Substitutions in a minibinder designed against acyl-CoA thioester hydrolase

Target, acyl-CoA thioester hydrolase: MSEFNHETTLSVRYRDLDPWGHVNNAVYVTYLEHARVDYLDEVLDAELEDIDMVIANLEIDYKQSVTLDDEVTVAIRVPSLGTSSYPMEYEVRVGDDVVATAETTQVIVDAETGKPTAISDDRREKVAAFEGLD

Starting minibinder: HDDADVPLRIRINAFVDPDKGSATVIVIAESKDDISLSSVMDVVRAYPARAGLPKNISIYVLRERLPR

Predicted complex (target, then binder):
Amino acid sequence: MSEFNHETTLSVRYRDLDPWGHVNNAVYVTYLEHARVDYLDEVLDAELEDIDMVIANLEIDYKQSVTLDDEVTVAIRVPSLGTSSYPMEYEVRVGDDVVATAETTQVIVDAETGKPTAISDDRREKVAAFEGLD
Amino acid sequence: HDDADVPLRIRINAFVDPDKGSATVIVIAESKDDISLSSVMDVVRAYPARAGLPKNISIYVLRERLPR
């Protein structure tokens, strides 16, 4: 079992399917986003920042299709924290099967300039405590 | 065609120039099997808006067939 402490469960919607009855590859990206939003909401106590972020990197390994009858679970974690950026790692699961793995890198940006800005000490402390980071 | 279980890796890197309000996006799709453009382009089209990128975007897509 992977060492993840946060999971989000999602239902597959009919509109998510391609003509062959499988979840479209682009929809997996929305599952990752949903899990990321849920993670930040839970870990940061729902006090979302006005500070924007950019997803500077996305990697997805598609391993197995998902169908309408499936319930999707997305496990998510933050393995480390940079100064203005942090990776997130994901497992997209159906039952015991890992149907995709992914990684994103989030960069906190100043809403006015669009330039990277530091992760606040409060946010850094909350994520580090939840993930057991130093 | 129904190749949904064929392994596929998509890697996307964005290089943002906030002063010019532009971004360059490099997409590499990799598989041991043939890679259909349509299976990659749906992901490519969804990424920029969800990534918070500026509006002026150049996107470059490479498809690489990996050795078995």

All structures and outcomes described here were computed, and none has been tested in the laboratory.

The first variant carried D42->L, and its predicted binding was far weaker than that of the starting design. D42, in the binder's first helix, had rested against the target's N24 and formed a hydrogen bond with it. With leucine, no reliable complex emerged. A polar side chain may suit this site better, although one lost bond hardly explains so large an effect.

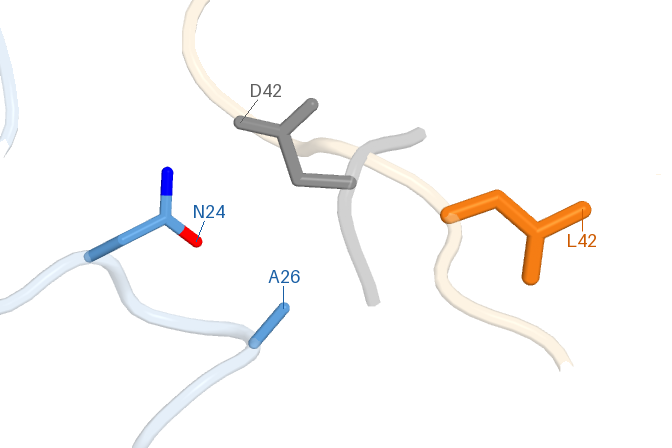
D42->L beside target N24 and A26, with the old side chain in gray, the new one in orange and target residues in blue. In every panel, a dashed line is a polar contact in that particular model; the text counts only contacts that most of the models share.

I26->L, in the binder's second strand, left predicted affinity essentially unchanged. Neither isomer made lasting contact with the target, and the starting design was retained.

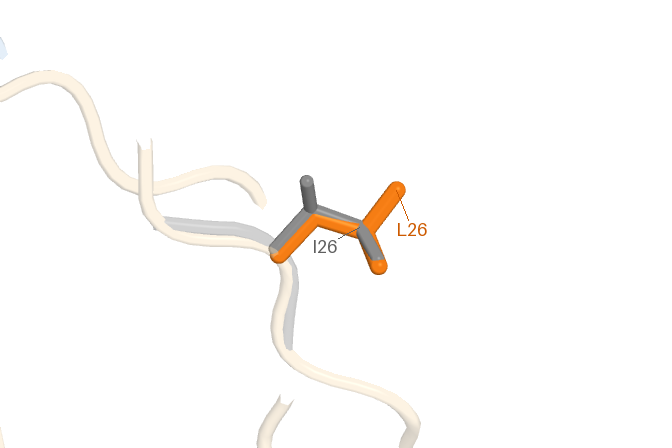
I26->L, with no target residue near enough to be drawn.

A variant combining P7->L and I28->V outperformed the starting design in silico. P7, in the first strand, had only grazed the target's Y62, whereas L7 formed a backbone hydrogen bond with Y62 and lay against K63. Proline lacks an amide hydrogen, so replacing it plausibly extended the pairing between binder and target strands. Nearby, the binder's D5 exchanged its hydrogen bonds to target S65 for a salt bridge with K63, and V6 met target D61. Position 28, in the second strand, made no stable target contact in either form, but its contribution could not be separated. Both substitutions were carried forward.

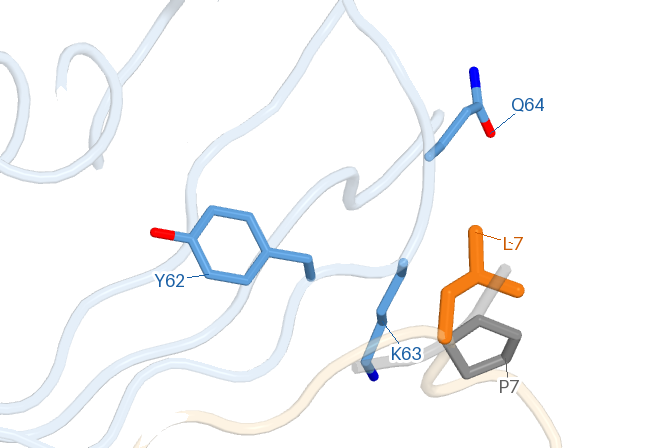
P7->L with target Y62, K63 and Q64.

I12->L with N13->D, both in the first strand, performed on a par with the best design so far and was not kept. L12 preserved the backbone bonds to target N57 and L58 and the packing against L58, while D13 hydrogen-bonded to N57 as asparagine had. Similar size and chemistry apparently sufficed at both positions.

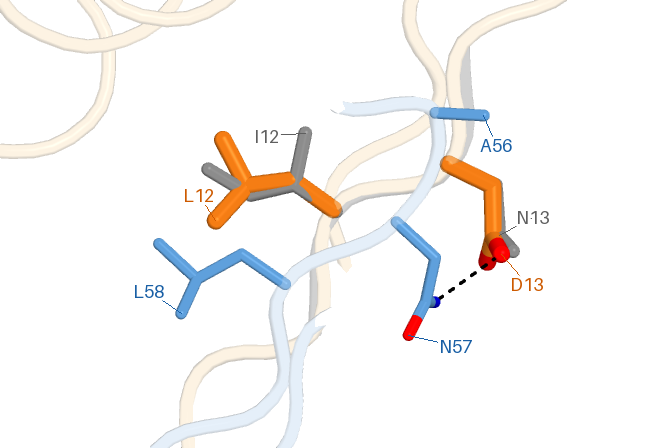
I12->L and N13->D with target A56, N57 and L58.

D5->N and Y47->K together made little difference to predicted binding. In the N-terminal loop, N5 still touched the target's K63 but lacked the charge for a salt bridge. In the helix, Y47 had hydrogen-bonded to the backbone of target I55 and leaned on I55 and L58; lysine instead paired with target E33. The binder's R9, D42 and V43 also lost contacts with target E59, N24 and A26, respectively. The new charge pair may have offset these losses, and neither substitution was adopted.

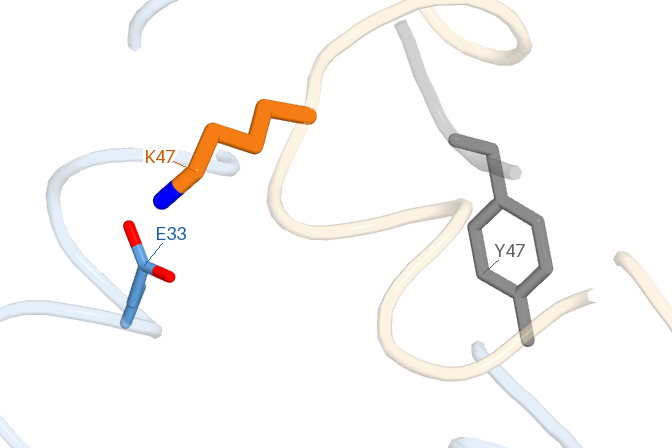
Y47->K near target E33, with the old binder superimposed on the new pose.

The calculation was indifferent to R11->S. This first-strand arginine had lain against the target's E59, while serine only brushed L58 and E59, suggesting that the long, charged side chain contributed little.

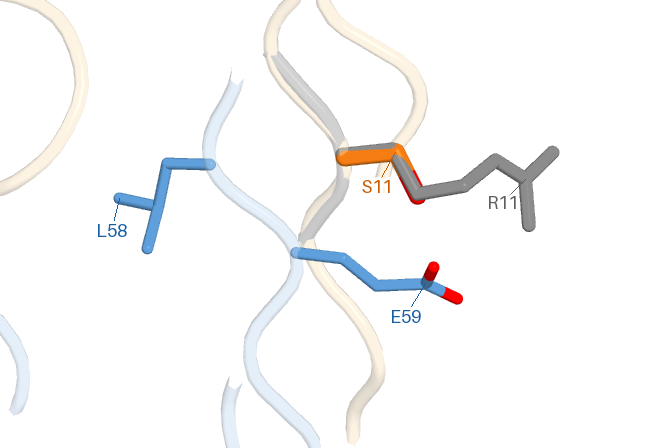
R11->S with target L58 and E59.

The pair L8->D and R50->K was strongly disfavored by the calculation. L8 had engaged the target's Y62 through both backbone bonding and packing, and R50, in the helix, had touched target T30 and formed a salt bridge with E33. The variant could not be placed reliably on the target. Since lysine preserves the positive charge, the likelier cause was aspartate, a poor strand former and a poor partner for an aromatic ring, but the two were not tested separately.

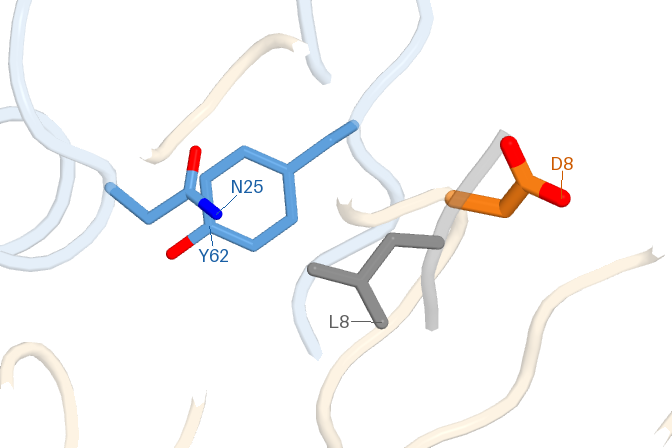
L8->D near target N25 and Y62, with the variant superimposed on the earlier design's pose.

With D5->E and I12->N, predicted affinity was much lower. D5 had formed a salt bridge with target K63, and I12 had combined backbone bonds to target N57 and L58 with packing against L58. No dependable binding mode remained. The earlier tolerance of asparagine at position 5 and leucine at position 12 pointed, without proof, to the cost of placing a polar amide in a hydrophobic site.

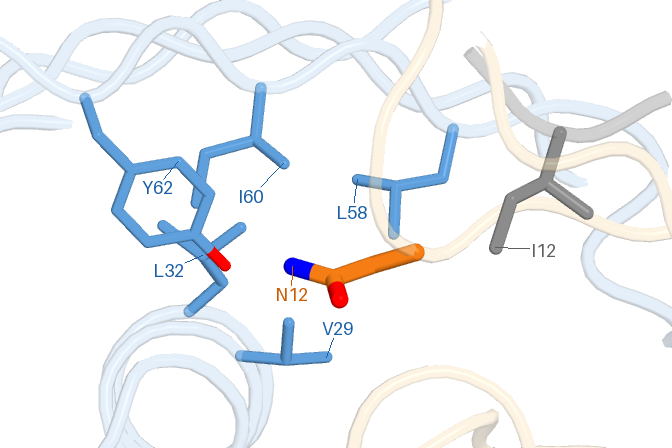
I12->N near target V29, L32, L58, I60 and Y62, with the variant superimposed on the earlier design's pose.

P48->L gave stronger predicted binding and became the best design so far. Neither residue at this helical position contacted the target consistently. Around it, however, the binder's A46 settled against target A26 and V29, and R50 lay closer against E33, while D42 lost its hydrogen bond to target N24 and A51 its packing against I55. Proline interrupts helical hydrogen bonding, so its removal may have let the helix seat itself better.

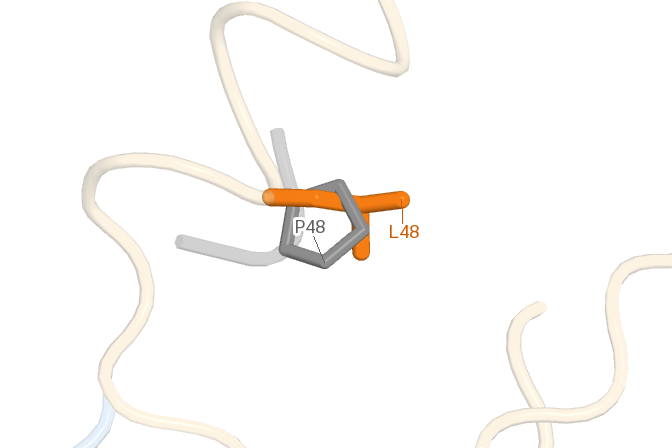
P48->L, with no target residue close enough to appear.

N13->Y brought no appreciable change in predicted affinity. Asparagine had hydrogen-bonded to the target's N57; tyrosine spread across N57 and E59 and bonded to the latter, while the binder's I12 lost its backbone bond to N57. This looked like an even exchange, and N13 stayed.

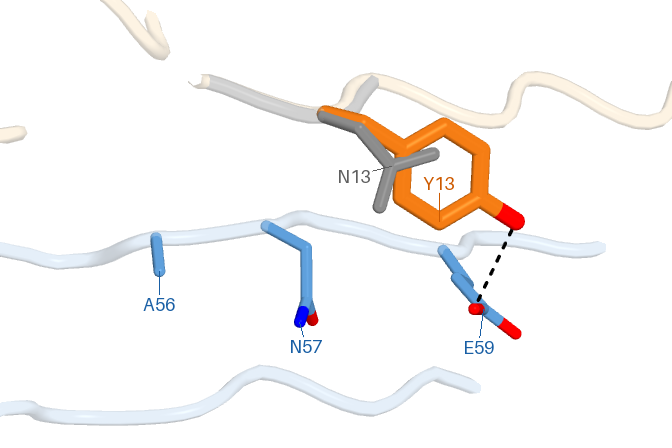
N13->Y with target A56, N57 and E59.

L53->V, in the loop after the helix, was likewise neutral in silico. Leucine had skimmed the target's V54 and I55, and the shorter valine reached only V54. The binder's I12 lost its bond to target N57 and A14 its packing against A56, without evident cost.

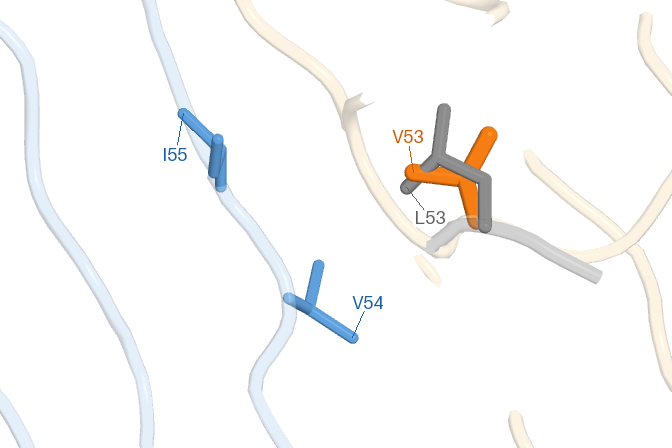
L53->V with target V54 and I55.

The variant with I10->Q underperformed the best design so far by a wide margin. I10 lay in the middle of the first strand, where its backbone bonded to the target's I60, and with glutamine the complex was no longer predicted with confidence. Glutamine can make the same backbone bonds, so the contacts did not directly explain the result. The branched, hydrophobic isoleucine probably helped to hold the strand in shape or to exclude water beside it.

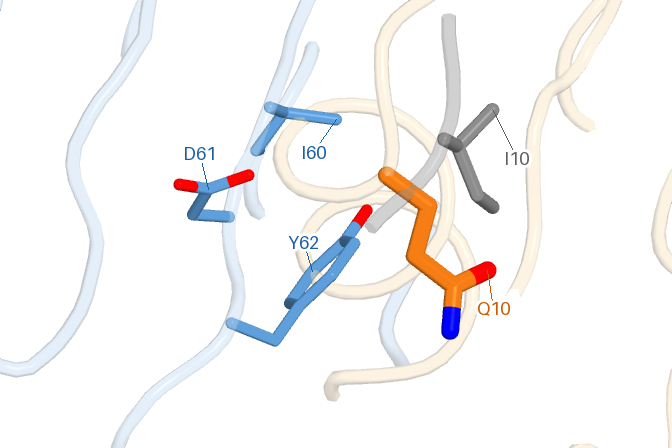
I10->Q near target I60, D61 and Y62, with the variant superimposed on the earlier design's pose.

Predicted binding held steady after R50->G. The salt bridge from the helix to target E33 disappeared, leaving glycine only marginally in touch with E33, R36 and I55. The binder's V6 also lost contact with target K63, and I12 and N13 their bonds to N57. The salt bridge thus seemed dispensable, although R50 was retained.

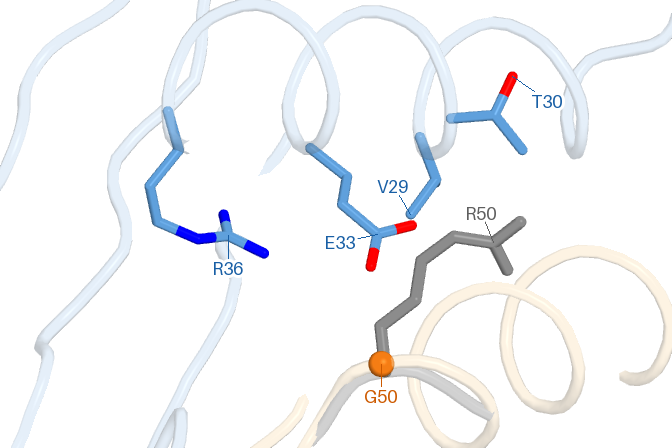
R50->G with target V29, T30, E33 and R36.

L7->F was neither favored nor disfavored. Phenylalanine kept the backbone bond to target Y62 and extended the packing from K63 to Y62 and Q64. That the larger surface brought no gain was consistent with the backbone mattering most here.

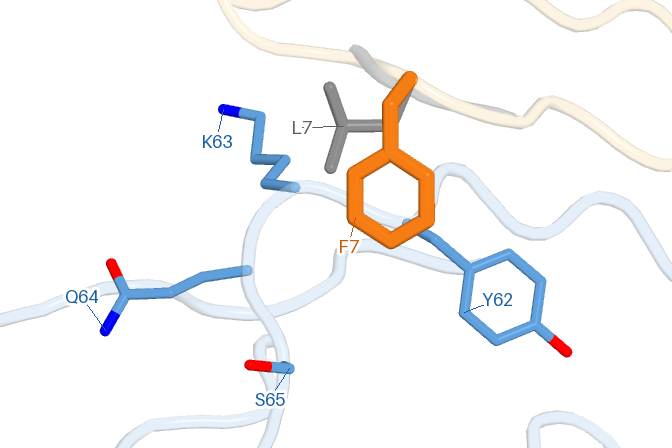
L7->F with target Y62, K63, Q64 and S65.

Combining P18->L and A46->E left predicted affinity about where it was. L18, in the loop following the first strand, touched target G114 and K115 as proline had, and E46 retained alanine's contacts with target A26 and V29. Both sites apparently had room for a larger residue, although the binder's I12 and N13 lost their bonds to target N57 and A14 no longer rested against A56.

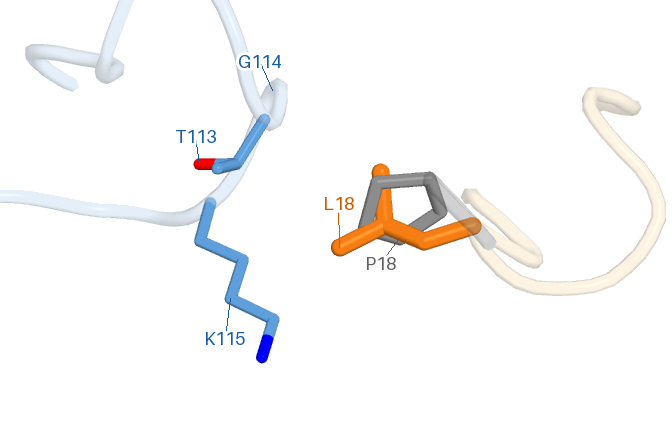
P18->L with target T113, G114 and K115.

D5->Q with L8->F matched the best design so far in silico. Q5 gave up the salt bridge to target K63 and only glanced against Y62 and K63. F8 preserved both the backbone bond and the packing with Y62, and the binder's I10 gained side-chain contact with target I60. This supported the inference that position 8 needed hydrophobic character rather than leucine in particular.

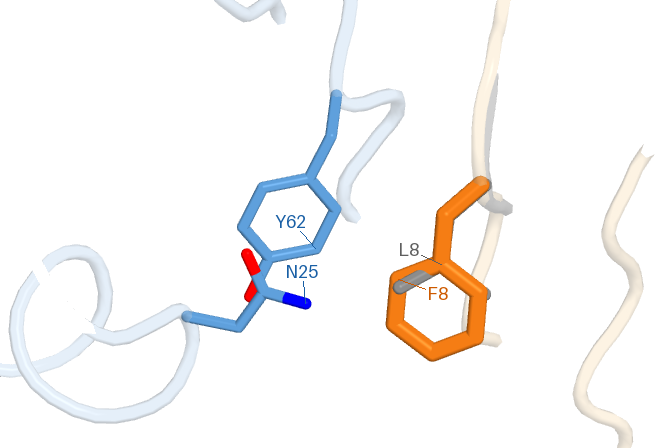
L8->F with target N25 and Y62.

For R9->H with P18->L, predicted binding was again much the same. The first-strand R9 had formed a salt bridge with target D61, whereas histidine hydrogen-bonded to both E59 and D61, perhaps an adequate replacement on this acidic surface. L18 kept the contacts with target G114 and K115, but the binder's D19 lost its salt bridge to K115.

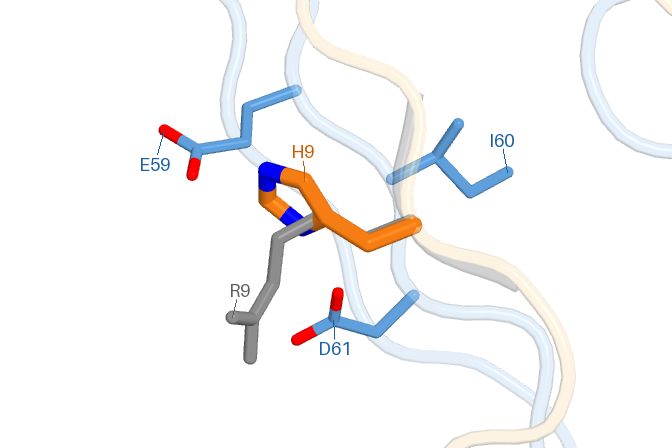
R9->H with target E59, I60 and D61.

N13->E and V43->T together had no clear effect on predicted affinity. E13 lost the hydrogen bond to target N57, as did the neighboring I12, and only skirted A56 and N57. In the helix, V43 had rested against target N25, while the similarly shaped but more polar threonine made faint contacts with N25, A26, V29 and Y62. Neither original contact appeared essential.

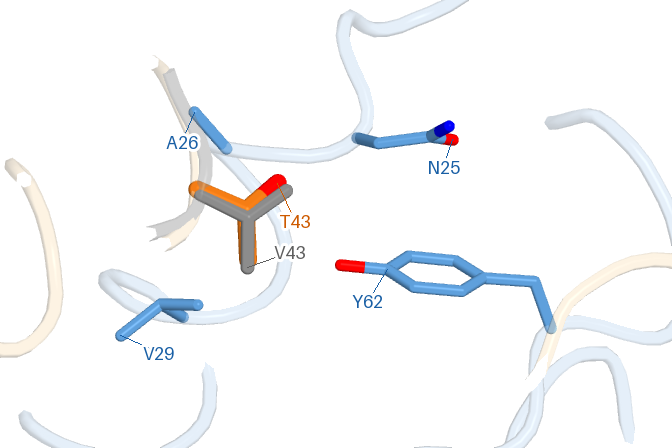
V43->T with target N25, A26, V29 and Y62.

P18->D did not shift the predicted outcome. Aspartate gave up proline's contact with target G114 and formed a salt bridge with K115. Such a pair may add little in a loop open to water, and the substitution was not adopted.

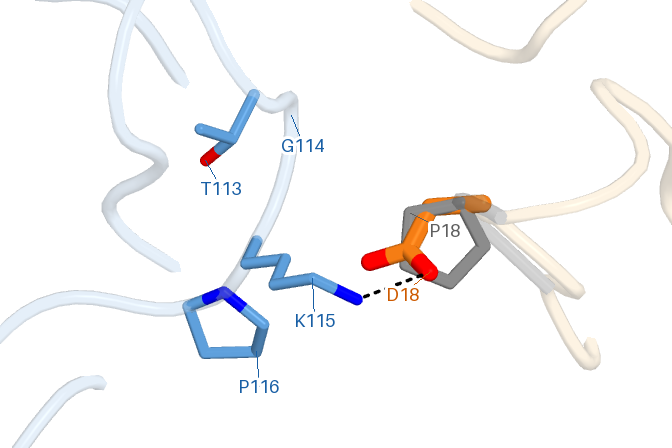
P18->D with target T113, G114, K115 and P116.

The best design overall carried P7->L, I28->V and P48->L. Its predicted binding was far stronger than that of the starting design, and its interface was modelled with confidence.

Final minibinder: HDDADVLLRIRINAFVDPDKGSATVIVVAESKDDISLSSVMDVVRAYLARAGLPKNISIYVLRERLPR

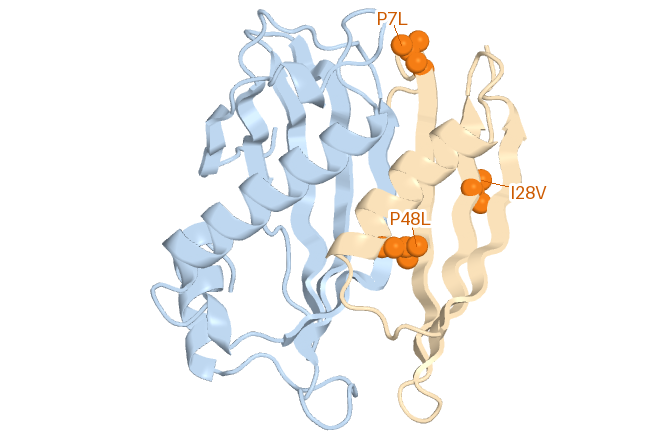
The final complex, with the target in pale blue, the binder in pale orange and side chains that differ from the start as orange spheres.

Taken together, the predictions favored a binder whose strand, from position 7 to 14, paired with the target's A56 to Y62 through backbone hydrogen bonds. Hydrophobic residues appeared to suit the alternating positions along it: leucine or phenylalanine at 8, isoleucine at 10, and isoleucine or leucine at 12. Every variant with a polar residue at one of these sites fared much worse, though only position 10 was tested alone. Positions 9, 11 and 13 accepted varied side chains capable of hydrogen bonding.

The binder's helix supplied a second surface, with A46 against target A26 and V29, and Y47 and A51 bonding to the backbone of I55. The calculation favored leucine over proline at 48 and, alongside I28->V, at 7, so proline seemed best avoided at both. Leucine at 42 was also to be avoided, although the hydrogen bond from D42 to target N24 proved dispensable. Individual salt bridges to the target's E33, D61, K63 and K115 could be lost at little predicted cost, and adding one to K115 brought no gain. What the predictions favored most was a regular strand with hydrophobic support and an uninterrupted helix beside it.